Scientist: The target is a GntR family transcriptional regulator from Bacillota: MLFIDYHSRVPIYEQIKEQVIMLINTGVFKPGDRLPSIRNLSNELNINVNTIKRAFSELEHDGITFSAQGRGVFVSENPIGNKKVKSSALEGAKSILSSCKAKGVSKDEVVSLIDDIYSEDNSND

The starting nanobody, numbered sequentially along its chain, is: QLQLVESGGGLVQAGGSMRLSCAASRNVRIAAWGWHRQAPGKQRELVAKIVMGMTDYADSVKGRFTISRDNTKNTVYLQMNSLKVEDTAVYYCAAISAKTGRTYWGQGTQVTVSS

In silico complex, binder last:
């Protein structure tokens, strides 16, 4: 199930977008798969319909999904923006890591953290 | 160190029912759950998945199998009814981390359906 972090500075609609993109990248959502309806997802997440509409609209604008009249919203065959999403994620990581470096975090400490992140999905967020 | 622990497998007569469970060893955010199976001499196939409140099933099990989850226990279930000999397989649960997108697999549980 999608998880929304209400304490994050990331807007809720952006969090929804990010998780849909992650599910596509992992293969859970395949090209041609239908996304849940906005109403069903709103009920599932207890989130305002308009927030979900914005997330879906932006996914479509970015070419990640498309609408089929009367049939719903579907994953695109070649989601445009996968490279753009990766580049944006890496730029955000660079900003955070630069701050860590400025605060005295060593390269070795950062590498150790990276190994932890990529070797497990651990318990506590 | 997320571990998935399957339970509930075993021997059952054709026409019978069985419920599989799979629990995550830690309280982590799971974006999607799946059940896969691998019969002898065959490739592993997706049986059922649940993602964003939507369920999906392989054609061979539609109407007989039901996937469900309990988010408070980080547990997914597979209710298998009207079992057939061809359902005999090792069943694996899979979970996808909402945080990292990493896929975790259980060790598998044997389901054997006898005629």
């Amino acid at each position: 199930m999608l998880f929304i972090d209400y304490h994050s500075r990331v807007p809720i609609y952006e969090q929804i977008k990010e998780q849909v993109i992650m599910l596509i990248n992992t293969g859970v959502f395949k090209p041609g798969d239908r996304l849940p309806s906005i109403r069903n997802l709103s009920n599932e997440l207890n989130i305002n319909v308009n927030t979900i509409k914005r997330a879906f609209s932006e996914l479509e604008h970015d070419g990640i999904t498309f609408s089929a009249q009367g049939r719903g919203v579907f994953v695109s065959e070649n989601p445009i923006g996968n490279k753009k999403v990766k580049s944006s994620a890496l730029e955000g990581a660079k900003s955070i890591l630069s701050s860590c470096k400025a605060k005295g975090v060593s390269k070795d400490e950062v590498v150790s953290l990276i190994d932890d992140i990529y070797s497990e999905d651990n318990s506590n967020d | 160190q997320l571990q998935l622990v399957e339970s509930g497998g075993g021997l059952v007569q054709a026409g019978g029912s069985m419920r599989l469970s799979c629990a995550a060893s830690r309280n982590v955010r799971i974006a999607a759950w799946g059940w896969h199976r691998q019969a002898p001499g065959k490739q592993r196939e997706l049986v059922a998945k649940i993602v964003m409140g939507m369920t999906d099933y392989a054609d061979s099990v539609k109407g007989r199998f039901t996937i469900s989850r309990d988010n408070t226990k980080n547990t997914v279930y597979l209710q298998m009814n009207s079992l057939k000999v061809e359902d005999t397989a090792v069943y694996y649960c899979a979970a996808i981390s909402a945080k990292t997108g990493r896929t975790y697999w259980g060790q598998g549980t044997q389901v054997t359906v006898s005629s």

Colleague: All structures and outcomes here are computed predictions, not experimental measurements.

Scientist: Take A31N/M54W/T100N. Binder Ala31 makes a backbone hydrogen bond with target Met1, binder Met54 lies against target Leu35 and Pro36, and binder Thr100 has no steady partner. How does binding shift, if at all?

Colleague: Predicted binding shifts sharply downward, and no reliable complex emerges. Tryptophan may be too bulky beside that target loop, but no edit can be singled out. The start remains the working design.

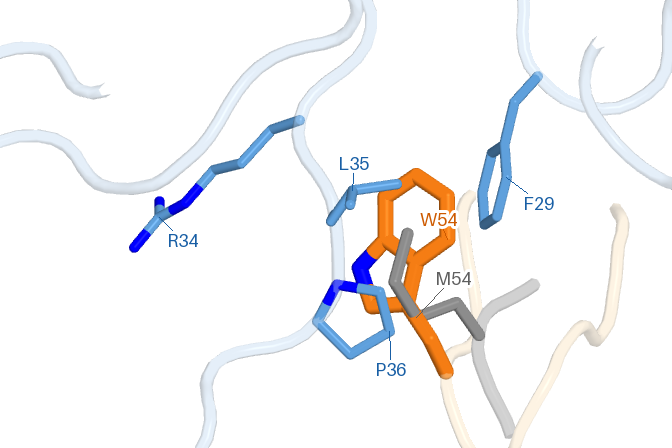
M54W near target Leu35 and Pro36, with the old side chain gray, the new one orange and target residues blue. Only one of the repeated predictions is pictured each time, with dashes for its possible hydrogen bonds; the description keeps to bonds found in a majority of the models.

Scientist: I96T/A98S/K99L alters CDR3, where Ile96 touches target Val28, Ala98 grazes target Phe3, Gln19 and Met22, and Lys99 forms a salt bridge with target Asp125. Does it damage the interface?

Colleague: No, predicted binding benefits greatly, and this becomes the working design. The binder shifts: its Thr96 keeps target Val28, its Ser98 hydrogen-bonds to the target Met1 backbone, and its Leu99 rests on target Phe3. The new hydrogen bond and nonpolar contact plausibly outweigh the lost salt bridge, though their shares are unknown.

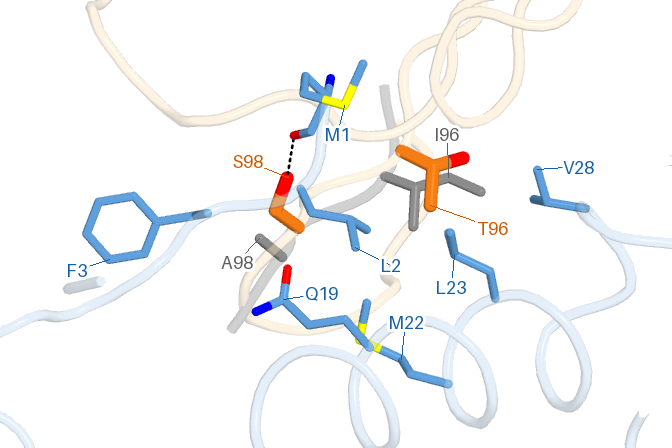
A98S and I96T near target Met1, Gln19 and Val28.

Scientist: In CDR1, Arg29 leans on target Phe3. Is binding preserved in the R29P variant?

Colleague: Preserved and improved, by prediction, so the edit is kept. Proline touches the same residue, so contacts don't explain the gain; its ring may steady the binder loop.

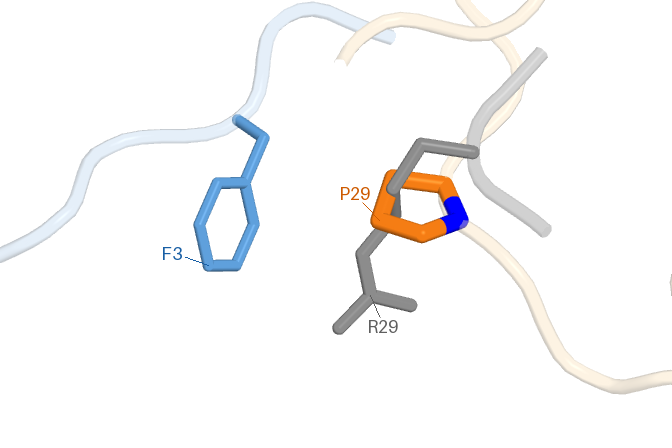
R29P beside target Phe3.

Scientist: How does K49H/M54F/R102H change binding? Binder Lys49 hydrogen-bonds to the target Val28 backbone and pairs with target Asp33. Binder Met54 covers target Arg34, Leu35 and Pro36, while binder Arg102 now lacks a stable contact.

Colleague: It severely erodes predicted binding, leaving no dependable pose. Histidine is shorter than lysine and mostly neutral, so it probably cannot maintain the salt bridge, although the other edits may contribute.

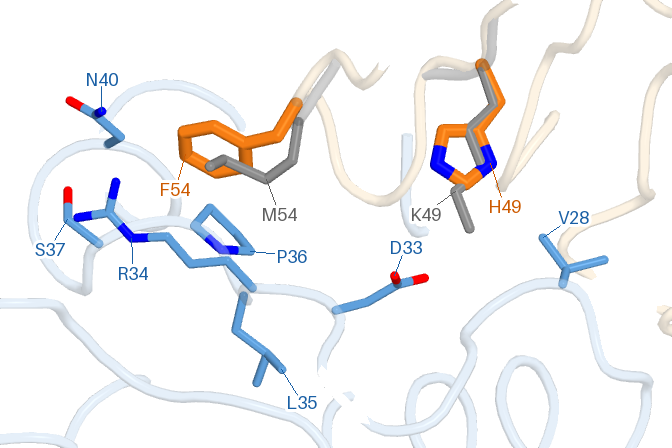
M54F and K49H near target Val28, Asp33 and Pro36.

Scientist: S98R replaces the binder serine bonded to the target Met1 backbone. What is its impact on binding strength?

Colleague: Computed strength decreases steeply, and the binder cannot be placed with confidence. A long, charged arginine probably does not fit the space that accommodates serine.

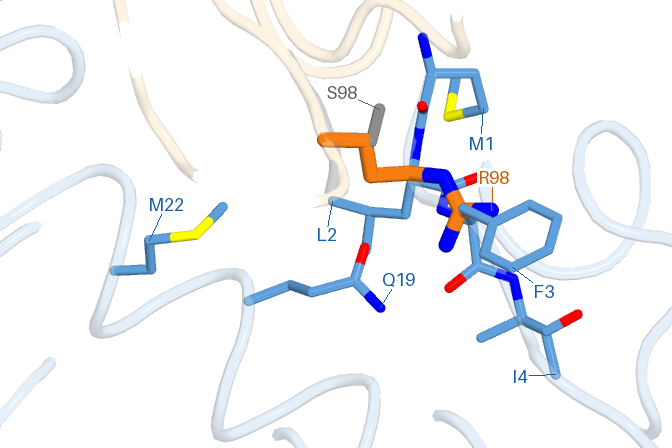
S98R near target Met1, Phe3 and Gln19.

Scientist: Ala32 in CDR1 only brushes target Val28. Does binding shift with A32L?

Colleague: It shifts far downward in the prediction. Leucine does settle against target Val28, but binder Lys49 loses both its hydrogen bond and its salt bridge. The added bulk seems to disrupt polar contacts worth more than the new packing.

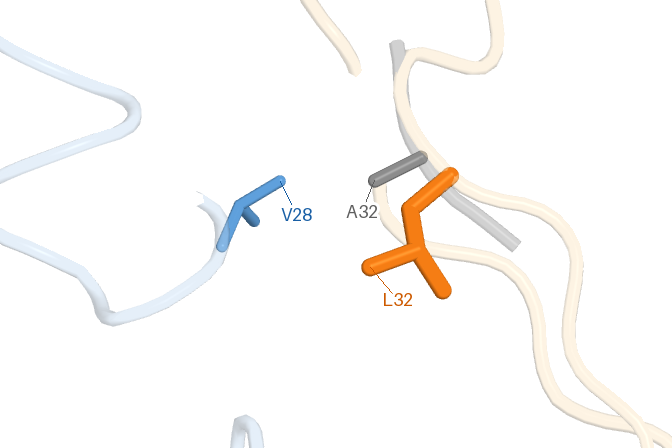
A32L beside target Val28.

Scientist: K49Y/T96D/G101Y changes the binder lysine holding target Val28 and Asp33, the threonine against target Val28, and a glycine skimming target Met22 and Thr26. Does the interface suffer?

Colleague: Yes, binding is expected to suffer badly, with no credible bound arrangement. Removing a positive charge that pairs with the target and putting a negative one against valine are both plausible causes.

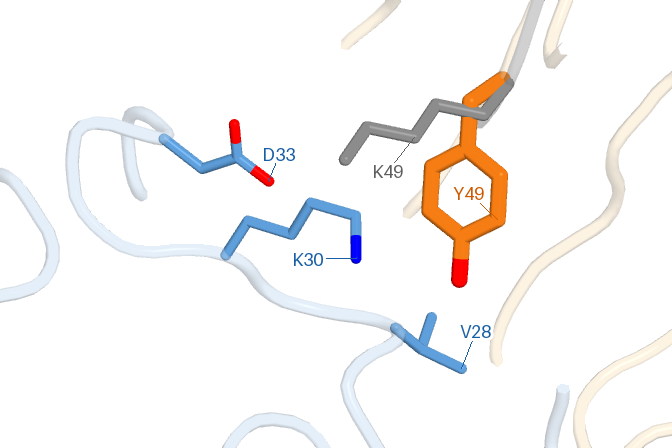
K49Y near target Val28, Lys30 and Asp33.

Scientist: A32F/K49W puts aromatic rings in place of binder Ala32, just reaching target Val28, and binder Lys49, bonded to target Val28 and Asp33. Is binding preserved?

Colleague: No, predicted binding is greatly reduced, and the pose is uncertain. The large rings may crowd the same target loop, and neither replaces lysine's charge.

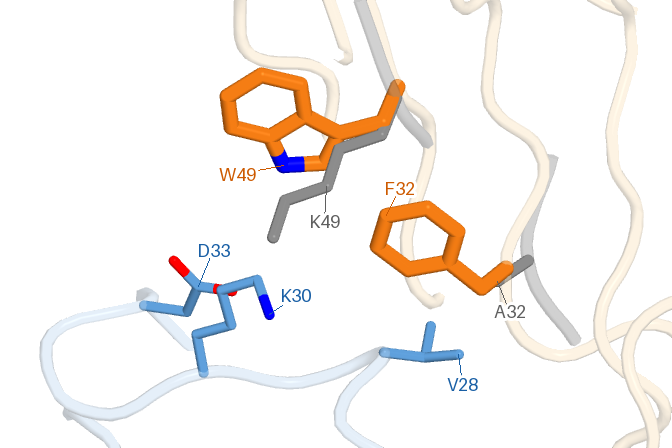
A32F and K49W near target Val28, Lys30 and Asp33.

Scientist: In CDR2, Val51 touches target Val28 and Phe29, while Met52 nestles among target Leu2, Val20, Leu23, Phe29, Pro36 and Leu41. Briefly, what does V51F/M52F do?

Colleague: It erodes modelled binding heavily. Binder Phe51 keeps only target Phe29, and binder Phe52 misses target Val20 and Leu41. The salt bridge from framework Arg69 to target Glu44 also goes. Rigid rings probably fit this hydrophobic pocket and its rim less well.

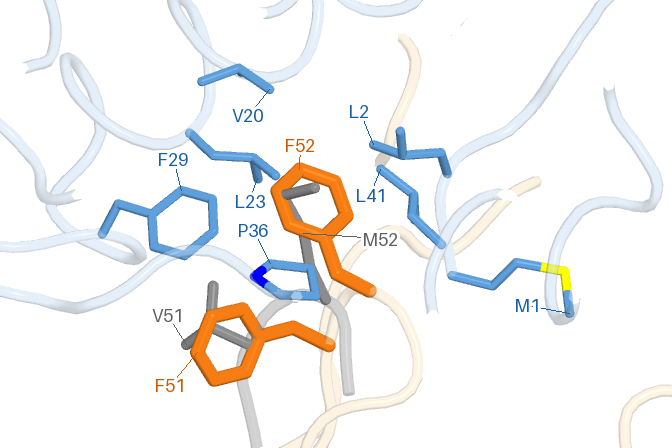
M52F and V51F among target Val20, Phe29 and Leu41.

Scientist: Binder Gly101 makes only glancing contact with target Met22 and Thr26. How does G101L affect binding strength?

Colleague: Predicted strength decreases, even though leucine meets target Met22 and binder Ser98 gains contact with target Phe3. The contacts don't explain this; perhaps CDR3 needs glycine's backbone freedom.

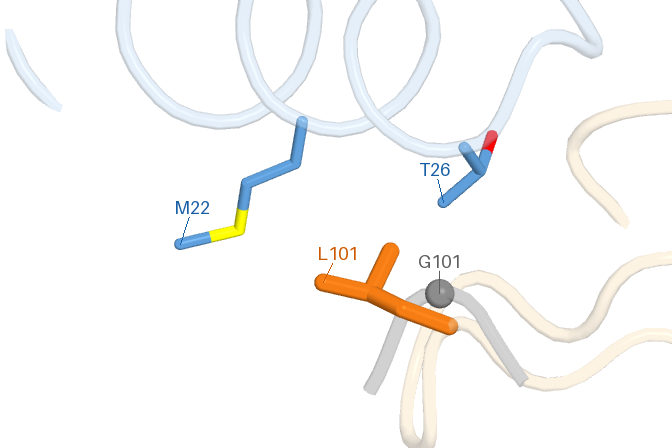
G101L near target Met22 and Thr26.

Scientist: K49N/T100S shortens binder Lys49, the partner of target Val28 and Asp33, and trims binder Thr100, which grazes target Met22. Which way does binding shift, if any?

Colleague: Downward, according to the prediction. Binder Asn49 only brushes target Val28 and Lys30, while binder Ser100 behaves much as threonine does. The missing salt bridge and hydrogen bond are the likelier cause.

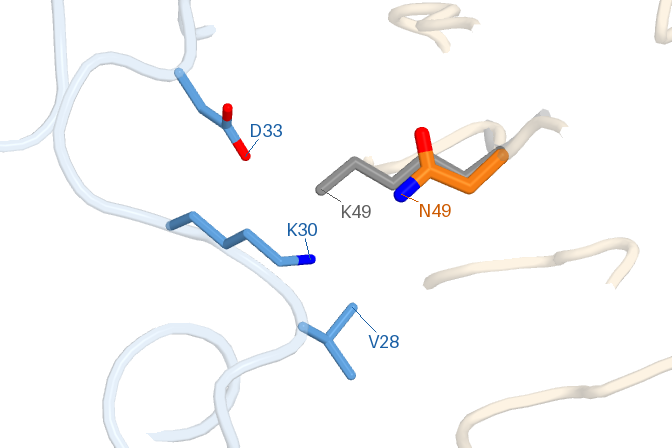
K49N near target Val28, Lys30 and Asp33.

Scientist: Binder Pro29 sits on target Phe3, and binder Ala31 now touches target Leu23. Does P29E/A31P harm the interface?

Colleague: No, binding is predicted to benefit, and both edits join the working design. Binder Glu29 keeps target Phe3, while binder Pro31 spans target Met1, Leu2 and Leu23. Binder Ser98 switches its hydrogen bond to target Gln19, and binder Thr96 gains target Thr26. Proline's broader nonpolar contact may be what helps, but neither edit is tested alone.

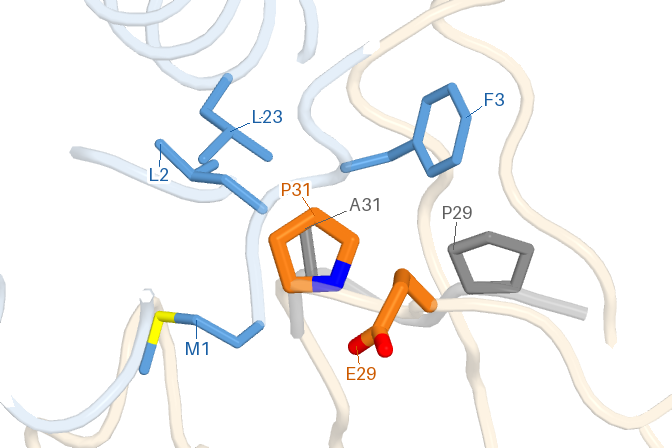
A31P and P29E near target Met1, Leu2, Phe3 and Leu23.

Scientist: P31A/M52L/T96I removes that proline from target Met1, Leu2 and Leu23, swaps the binder methionine in the pocket, and replaces the threonine against target Thr26 and Val28. Does binding hold up?

Colleague: No, computed binding falls markedly. Of those partners, binder Ala31 retains only target Leu23, and binder Ile96 only target Val28. Binder Leu52 picks up target Met1 but loses target Val20, Leu23 and Leu41. Poorer packing at several sites probably adds up.

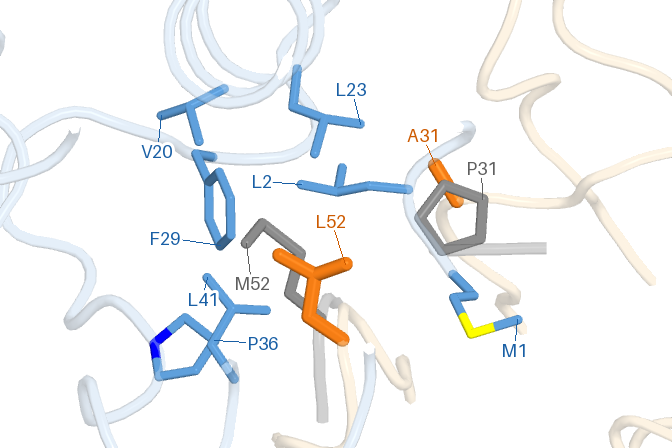
M52L and P31A near target Leu2, Val20, Leu23 and Leu41.

Scientist: Binder Ala32 now rests on target Val28, binder Gly101 skims target Met22 and Thr26, and binder Thr103 just reaches target Asn124 and Asp125. How does A32R/G101H/T103V change binding?

Colleague: It strongly erodes predicted binding. Binder Arg32 bonds to target Val28 and Asp33 but approaches the positive target Lys30. Binder His101 meets target Thr26, and binder Val103 grazes target Lys30. The pose moves, breaking the backbone hydrogen bond between binder Ile30 and target Met1. The new contacts may come at the expense of the hold on the target's N-terminus.

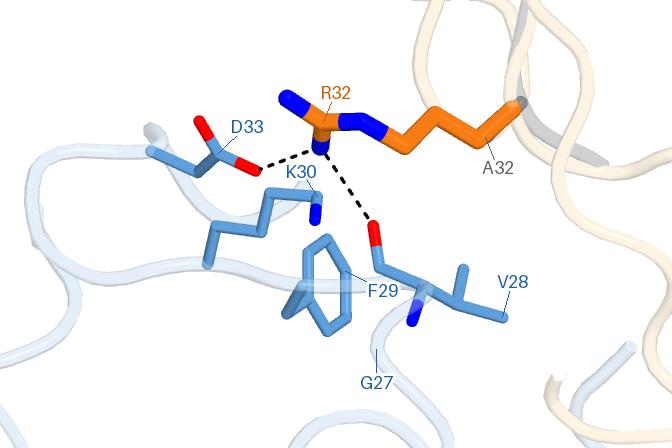
A32R near target Val28, Lys30 and Asp33.

Scientist: Binder Thr96 contacts target Thr26 and Val28, while binder Ser98 bonds to target Gln19 and touches target Leu23. What is the impact of T96V/S98T?

Colleague: Expected binding strength decreases. Both positions keep their partners, with valine adding target Leu23 and threonine adding target Met22. However, binder Pro31 loses target Met1, and binder Leu99 loses target Gln19. The lost hydroxyl or the extra methyl may unsettle neighboring contacts.

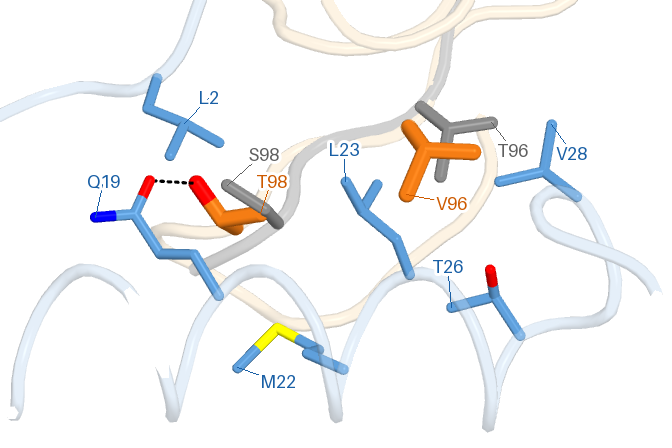
S98T and T96V near target Gln19, Met22, Leu23 and Thr26.

Scientist: Does binding shift with M52F alone? The binder methionine occupies the pocket that includes target Val20, Leu23 and Leu41.

Colleague: Predicted binding shifts a long way down. Phenylalanine keeps most pocket contacts and adds target Leu45, but loses target Val20, while binder Pro31 comes off target Leu23. This suggests that methionine's slender, flexible shape matters as well as its hydrophobicity.

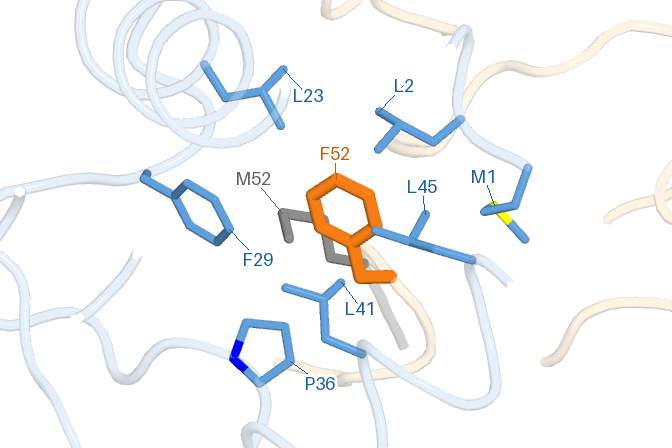
M52F among target Leu23, Phe29, Leu41 and Leu45.

Scientist: E29K/K49T replaces binder Glu29, on target Phe3, and binder Lys49, tied to target Val28 and Asp33. Is the interface damaged?

Colleague: Yes, modelled binding suffers severely. Binder Lys29 touches target Leu2 and Phe3 and hydrogen-bonds to the latter's backbone, but binder Thr49 finds no lasting partner. The binder moves, its Ile30 losing target Met1 and its Met52 losing target Pro36. Removing binder Lys49 is the likelier cause, since every variant lacking it fares worse, though always alongside other edits.

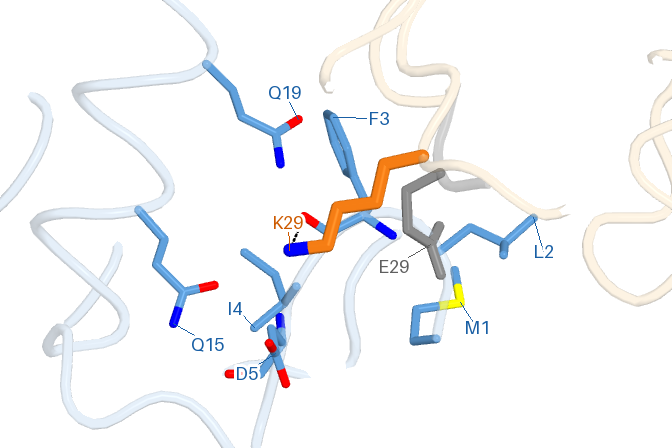
E29K near target Leu2 and Phe3.

Scientist: Which design comes out best overall?

Colleague: The working design carrying R29E/A31P/I96T/A98S/K99L, which has a confidently modelled interface and is predicted to bind far better than the start: QLQLVESGGGLVQAGGSMRLSCAASRNVEIPAWGWHRQAPGKQRELVAKIVMGMTDYADSVKGRFTISRDNTKNTVYLQMNSLKVEDTAVYYCAATSSLTGRTYWGQGTQVTVSS

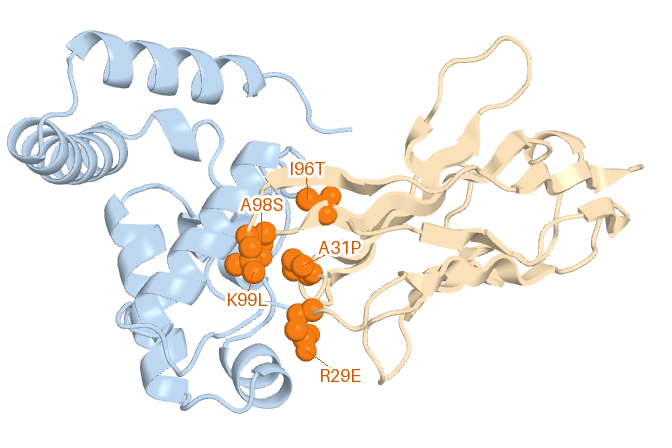
The final complex, with the target pale blue, the binder pale orange and side chains that differ from the start as orange spheres.

Scientist: So what does this target want from a binder?

Colleague: The predictions favor a flexible methionine at binder position 52 for the hydrophobic pocket, and a long, positive lysine at 49 to reach target Asp33 and the Val28 backbone. Binder Met54 against the target loop and binder Arg69 paired with target Glu44 flank these contacts.

In CDR1, they favor proline at 31 together with glutamate at 29, leaving the Ile30 backbone bonded to target Met1. In CDR3, they favor a combination of small hydroxyl side chains at 96 and 98, facing the target helix, and a nonpolar leucine at 99 against target Phe3.

They disfavor enlarging binder Ala32, Ser98 or Gly101, putting a ring or branch at 52, and giving up Lys49. An added contact tends not to pay when it displaces those already holding the interface together.